User: The target is an outer membrane protein from Helicobacter, possibly just one domain of it: MLGWQVYSAKNWGWNFKAFFGYAGYGSDIKTPDNNTEKFNSSALHYGIEASYLYDFIISQQHTFGMNVGIGYEFGTFIGQKLDTTSLDSYTKTSFISSIGVHYFLNVNHQFWLTYKYKSGYNVGDGGNQNVNGSQLKYSTTPNNVLTFAYAYKF

The starting design is a 76-residue minibinder: QDRDGDVEFWFAAPFAQAEFEFRDPDGRPVRIRIRIAIALSYSYRRRRRRPRRPRLRLLFQIEIELNPPEPEAELV

Backbone model:
């Protein structure tokens, strides 16, 4: 992850992030024949986020503020298999909005509590594949994510 | 603390990740993802009134995420 932060005034500023991650997915899918097939996929998650920071309380030891942000995430699904059958790769996008609070203690400790709304990857083109007369449907729904973060600066 | 003009860049590398799933007494699943990272931070203040010398600092980061998104698949 890459980050860039700048304060344009004593009590407000901007934060920008570029992120990259990897995740593996697996599930058992029930066939119409009452058999179970294993679905596996890998995903690359990457994108950007931009946030506005506003500090309510600023002292020598304590900073407390809020932040709001937006982001855009790509999900690239690769190496997909249903049992032994390889499936096509595809890329989908998701919109992110966020609101949170942050607390900085001295110059060493940063605490972040952030709520994110992710619109989710839209199912459609490239996510629905025909497998032996059946259609594999593949989706995510809108999701609410609560994140706590701590950073210690040496 | 006067932060006017403060600029910081950082690069964080993931070090470890773990995922857990719990069910509460009502049967609802709660998923937790924990990420640990090490980062390098470069910071300075743009020159206006009292510029600060650039600093290179090491950071340790922990991120805990509740109910991270998960794709679903089904055969129809």
């Amino acid at each position: 992850m890459l980050g860039w932060q700048v304060y344009s005034a004593k009590n407000w500023g901007w934060n920008f992030k570029a992120f990259f991650g990897y995740a593996g997915y697996g599930s058992d899918i029930k066939t119409p024949d009452n058999n179970t097939e294993k679905f596996n996929s890998s995903a690359l998650h990457y994108g950007i986020e931009a946030s506005y920071l506003y500090d309510f309380i600023i002292s020598q030891q304590h900073t407390f503020g809020m932040n709001v942000g937006i982001g855009y995430e790509f999900g690239t699904f690769i190496g997909q298999k249903l049992d032994t059958t390889s499936l096509d790769s595809y890329t989908k996008t998701s919109f992110i909005s966020s609101i949170g609070v942050h607390y900085f203690l001295n110059v060493n400790h940063q605490f972040w509590l952030t709520y994110k709304y992710k619109s989710g990857y839209n199912v459609g083109d490239g996510g629905n594949q025909n497998v032996n007369g059946s259609q594999l449907k593949y989706s995510t729904t809108p999701n609410n994510v609560l994140t706590f973060a701590y950073a210690y600066k040496f | 603390q006067d932060r006017d003009g403060d600029v910081e860049f950082w690069f964080a590398a993931p070090f470890a990740q773990a995922e857990f799933e719990f069910r509460d007494p009502d049967g609802r699943p709660v998923r937790i993802r924990i990420r640990i990272a090490i980062a390098l931070s470069y910071s300075y203040r743009r020159r206006r009134r009292r510029p600060r010398r650039p600093r290179l600092r090491l950071l340790f980061q922990i991120e805990i995420e509740l109910n991270p998104p998960e794709p679903e698949a089904e055969l129809v």

Where does it sit?

Advisor: Every structure and every verdict on binding here is computed, not measured. The binder pairs its strands with the target's through backbone hydrogen bonds. Binder G5 to A12 runs along target M1 to Y7, binder L58 to L66 along target L146 to F154, and binder E72 to V76 along target Q135 to S139. Each new design mutates the best binder so far, the incumbent, and is compared with it.

User: What do D2S and E8K do? Loop residue D2 touches target K10, and strand residue E8 forms a salt bridge with target K153.

Advisor: They are expected to hurt badly, and no reliable pose emerges. Lysine probably repels target K153, though either mutation could be responsible.

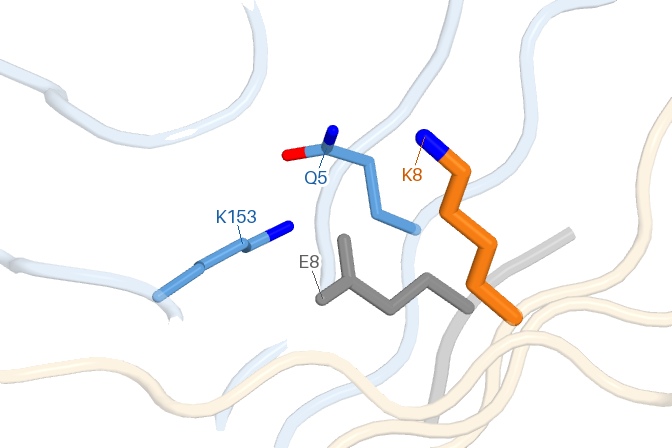
E8K overlaid on the earlier pose, with the old side chain gray, the new one orange, and target Q5 and K153 blue. In every panel, a dashed line is a polar contact in that particular model; only those that persist from model to model count as bonds in the text.

User: And L58Y? L58 pairs with target F154 and rests against it.

Advisor: This mutation is expected to hurt greatly. The binder's placement becomes uncertain, perhaps because a polar hydroxyl suits this greasy spot poorly.

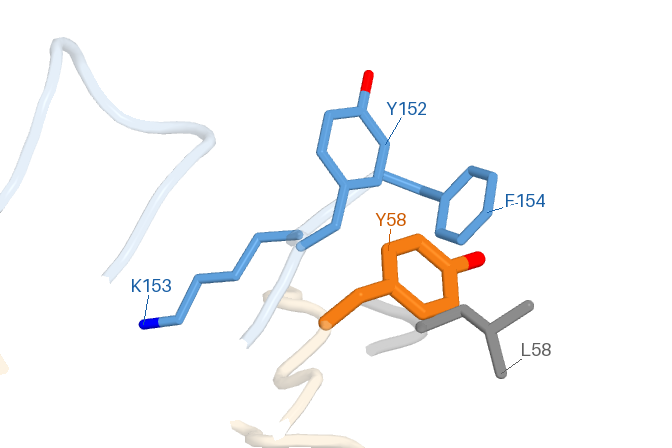
L58Y overlaid on the earlier pose, beside target Y152, K153 and F154.

User: What about R3Q with A73L? Loop residue R3 touches target Y7, T63 and F104 and forms a salt bridge with D55. A73 lies against target F39 and Y138.

Advisor: Expect them to hurt severely. Q3 loses the salt bridge and only grazes target Y7, while L73 adds contacts with target I29 and L136. Lost arginine contacts or crowding by leucine could explain it.

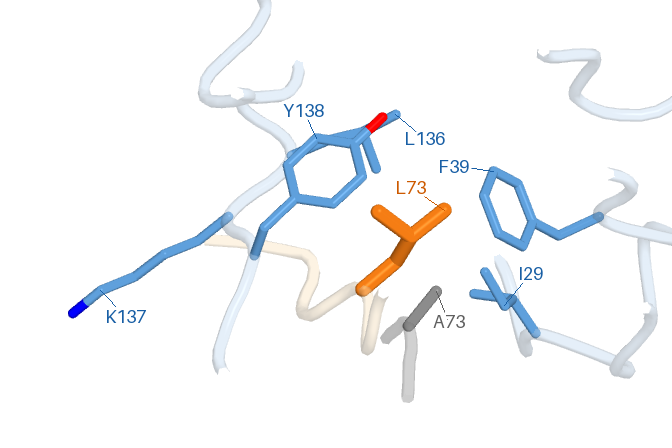
A73L among target I29, F39, L136 and Y138.

User: How about L75Y and V76S, at the tail? L75 touches target T31, S134 and L136, and V76 pairs with target Q135.

Advisor: The pair is expected to hurt a great deal. Y75 hydrogen-bonds to target E37 and S76 stays paired, but the pose shifts and the binder's first strand slips in register. The new bonds apparently cannot compensate.

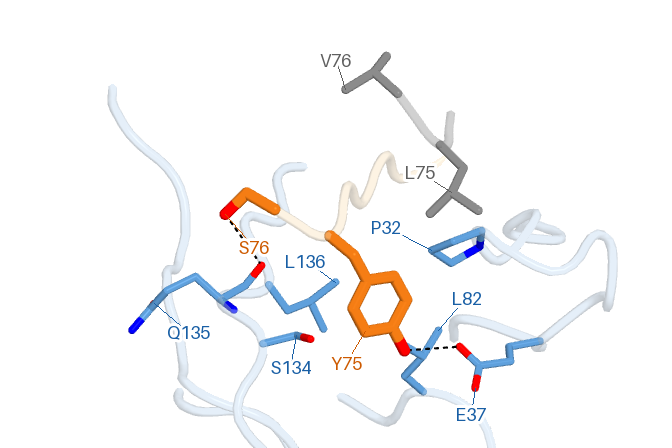
L75Y and V76S near target P32, E37, Q135 and L136, with the old binder overlaid on the new pose.

User: L59F with E74G? L59 leans on target K153, and E74 pairs with target K137.

Advisor: These are expected to hurt. Both contacts survive, so the cause is unclear, although glycine's flexibility may loosen the strand.

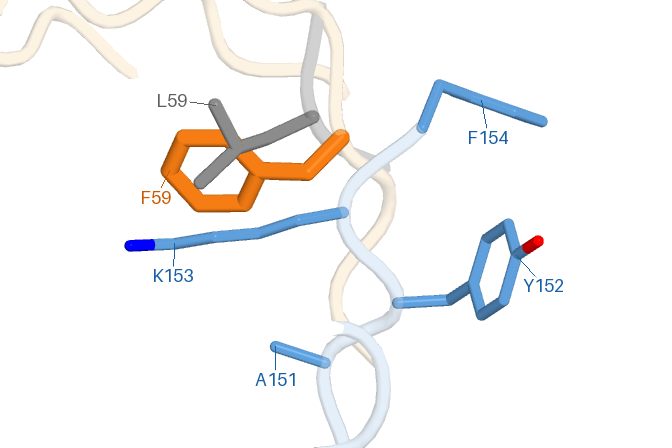
L59F beside target A151, Y152, K153 and F154.

User: What does Q61I do? Q61 sits in a strand, against target A151.

Advisor: No real change is expected, so the incumbent stays. Isoleucine keeps that contact, which suggests the amide is dispensable.

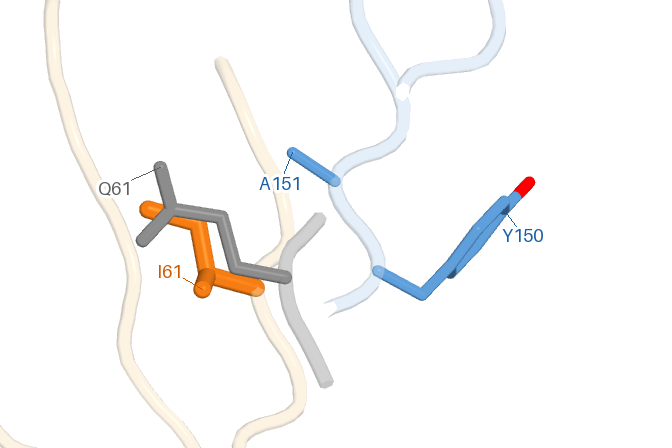
Q61I beside target Y150 and A151.

User: And F60R with A73E? F60 pairs with target Y152, and A73 meets target F39 and Y138.

Advisor: Together they are expected to hurt badly. There is no dependable pose to inspect, but both put charge near aromatic target residues, where nonpolar side chains may fit better.

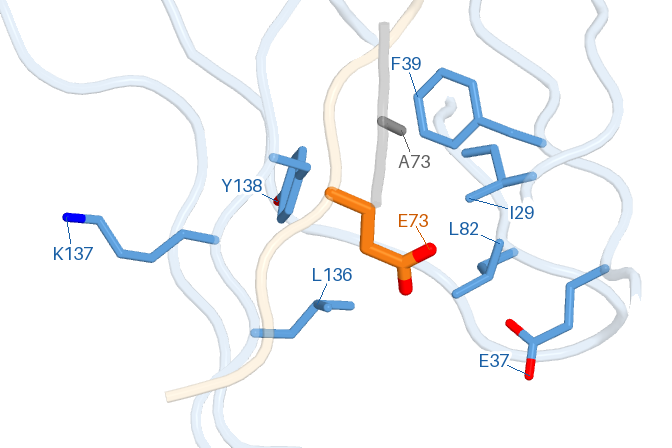
A73E among target I29, F39, L136 and Y138.

User: What about Q1K and L59T? Q1, at the binder's tip, hydrogen-bonds to the backbone of target Q60, and L59 touches target K153.

Advisor: These mutations are expected to hurt greatly. The binder finds no convincing placement, and the added charge cannot be separated from the lost leucine as a cause.

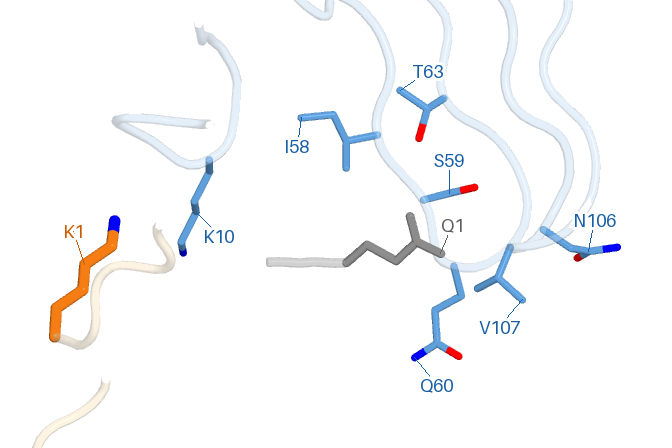
Q1K overlaid on the earlier pose, near target K10, S59, Q60 and N106.

User: How does A73R fare alone, replacing the alanine against target F39 and Y138?

Advisor: It is expected to hurt severely. Arginine gains hydrogen bonds to target Q80 and Y90, yet distant binder residues Q1 and R3 lose contacts. Since leucine and glutamate also appear in much poorer designs, this position probably needs a small side chain.

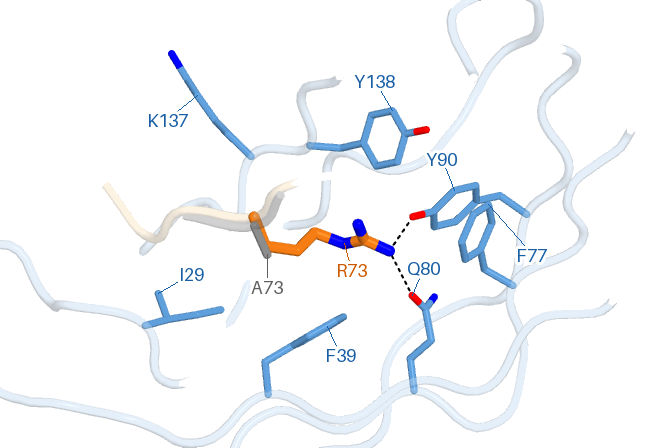
A73R among target F39, Q80, Y90 and Y138.

User: Q1R with L58D? The old residues touch target Q60 and F154, respectively.

Advisor: Expect this to hurt a great deal, with no trustworthy pose. Aspartate forms strands poorly and, like tyrosine, brings polarity beside target F154, but Q1R may share the blame.

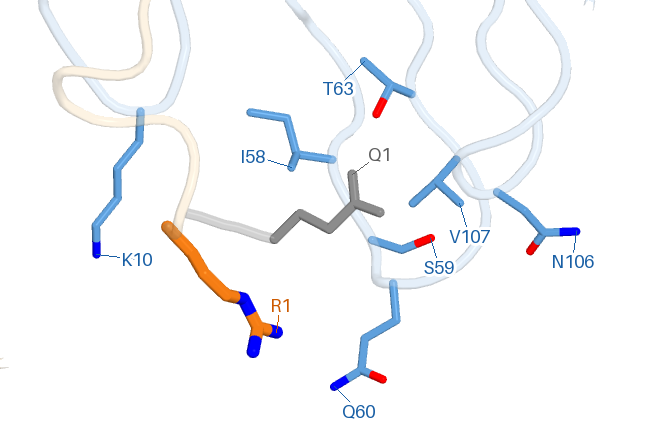
Q1R overlaid on the earlier pose, near target K10, S59, Q60 and N106.

User: What do E63M and L66I do? In the same strand, E63 touches target T147, while L66 pairs with and rests on target L146.

Advisor: They are expected to help, and this design becomes the incumbent. The contacts are unchanged and do not explain the gain. Methionine may suit a largely nonpolar stretch, and branched isoleucine favors strands, but neither is tested alone.

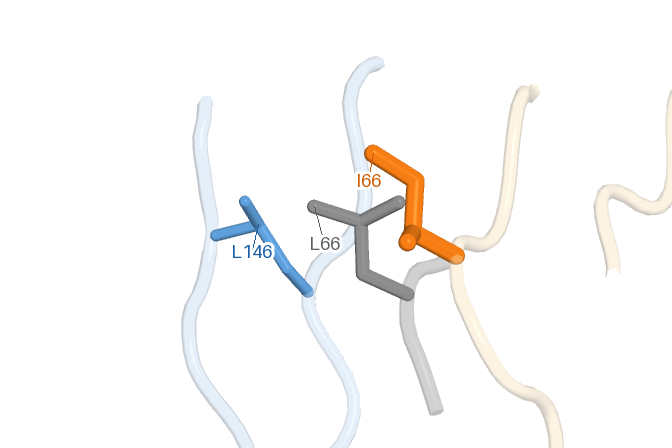
L66I beside target L146.

User: And V7S? V7, in the first strand, lies against target V6.

Advisor: That is expected to hurt. Serine still touches target V6, but probably offers less nonpolar surface and weaker support for the strand.

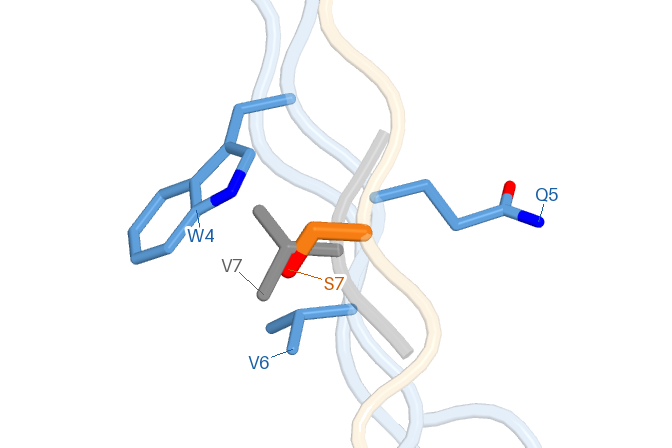
V7S beside target W4, Q5 and V6.

User: How about D6Y with L58W? D6 pairs with target Y7, and L58 with target F154.

Advisor: The combination is expected to hurt. Both rings lie against those partners and the pairing holds, but binder E70 and P71 lose touch with target Y25 and F77, respectively. Extra aromatic bulk seems to bring no net benefit.

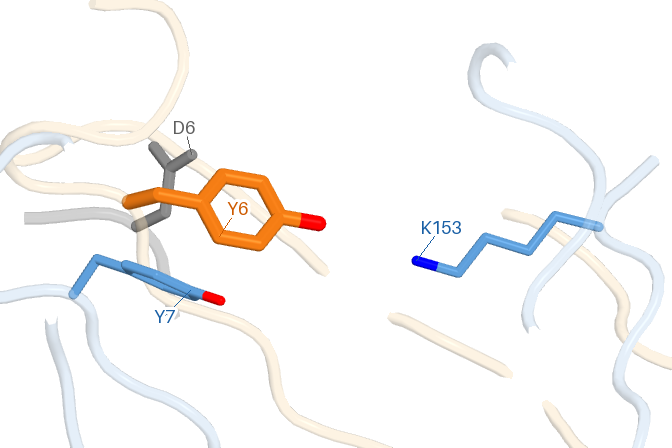
D6Y near target Y7 and K153.

User: E8D and A12K? E8 pairs with target Q5 and forms the salt bridge to K153, while A12 pairs with target M1.

Advisor: Expect them to hurt. D8 keeps both interactions and K12 adds packing against target M1, so the local contacts give no clear reason. Aspartate's weaker preference for strands may matter.

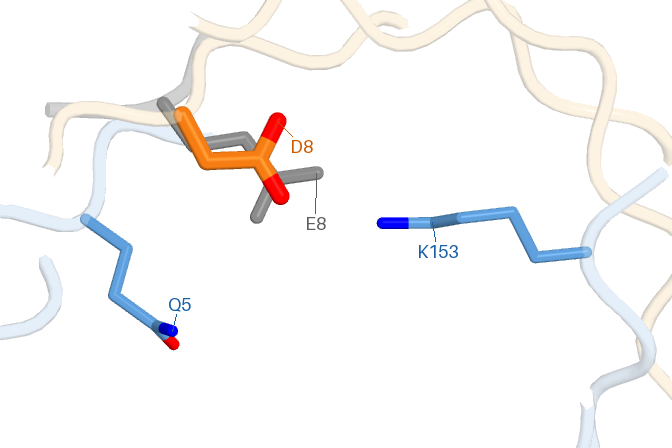
E8D beside target Q5 and K153.

User: What about N67E? In the incumbent, N67 lies near a strand's end and only brushes target P142, N144 and V145.

Advisor: This one is expected to help, and it is carried forward. Glutamate hydrogen-bonds to target Y25 and lies against Y25 and V145, while binder E19 and R31 gain bonds to the backbone of target G24. Its longer reach probably helps engage this patch.

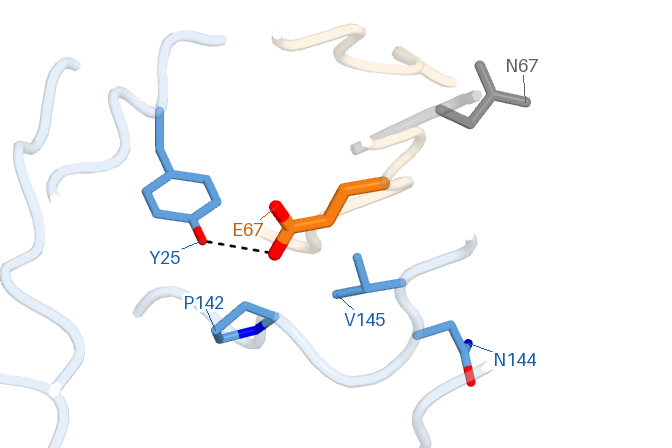
N67E among target Y25, P142, N144 and V145.

User: And D6E with P69A? D6 pairs with target Y7, and loop residue P69 touches target Y25.

Advisor: Together they are expected to help, so both join the incumbent. E6 stays paired, A69 touches target P142 as well as Y25, and binder R23 gains a hydrogen bond to target S27. A better strand former or a more pliable loop could be responsible.

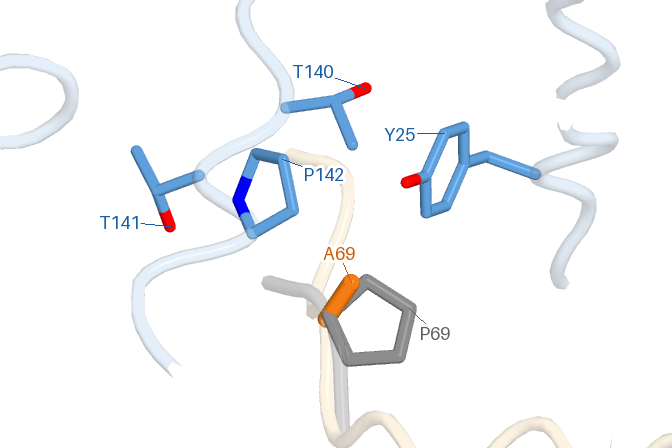
P69A near target Y25, T140, T141 and P142.

User: What does E72D do? E72 pairs with target S139.

Advisor: It is expected to make little difference and is not kept. The pairing persists, presumably because it relies on backbone atoms.

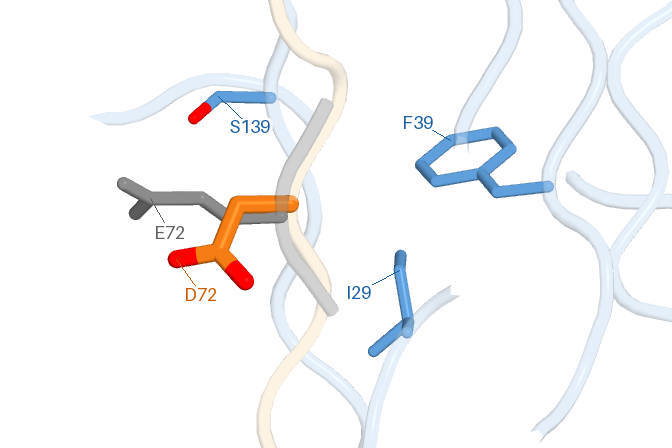
E72D near target I29, F39 and S139.

User: And P71N? This loop proline rests on target S27 and F39.

Advisor: The expected effect is neutral, leaving the incumbent in place. Asparagine hydrogen-bonds to target S27, T140 and the Y25 backbone, but binder R23 loses its bond to target S27. Gains and losses may cancel.

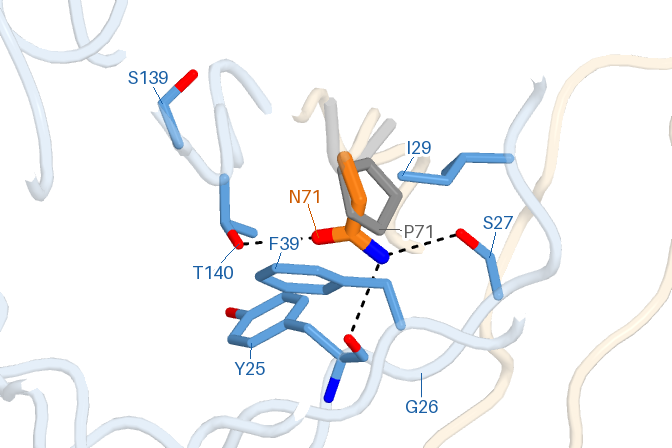
P71N among target Y25, S27, F39 and T140.

User: Which design is best overall?

Advisor: The one carrying D6E, E63M, L66I, N67E and P69A, which is predicted to bind far better than the start, with a confidently modelled interface: QDRDGEVEFWFAAPFAQAEFEFRDPDGRPVRIRIRIAIALSYSYRRRRRRPRRPRLRLLFQIMIEIEPAEPEAELV

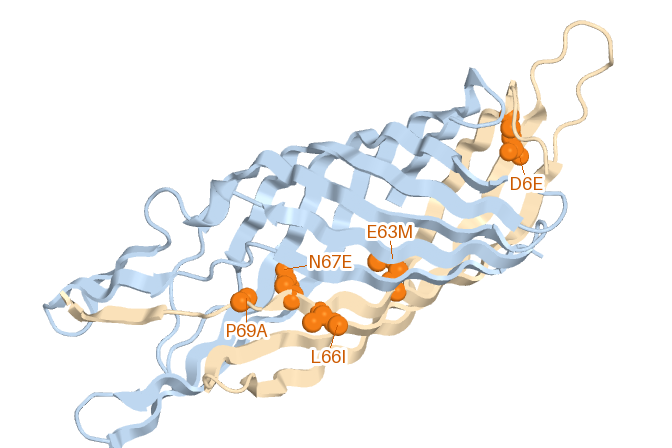
The final complex, with the target pale blue, the binder pale orange and the mutated side chains as orange spheres.

User: What does this target want from a binder?

Advisor: The predictions favor intact strand pairing along binder positions 5 to 12, 58 to 66 and 72 to 76. Within those strands they favor valine at 7, glutamate at 8 facing target K153, leucine at 58 and 59, methionine at 63 together with isoleucine at 66, and a small alanine at 73. Glutamate at 67, reaching target Y25, is the only gain traced to a single mutation. Glutamate at 6 and alanine at 69 are favored as a pair, while positions 61, 71 and 72 tolerate the substitutions tried.

They argue against serine at 7, tyrosine at 58 and bulk at 73. Less certainly, because the mutations come in pairs, they disfavor positive charge at 1, 8 or 60, aspartate at 58, glycine at 74 and a more polar tail. Extra hydrogen bonds alone are not expected to strengthen binding when contacts elsewhere give way.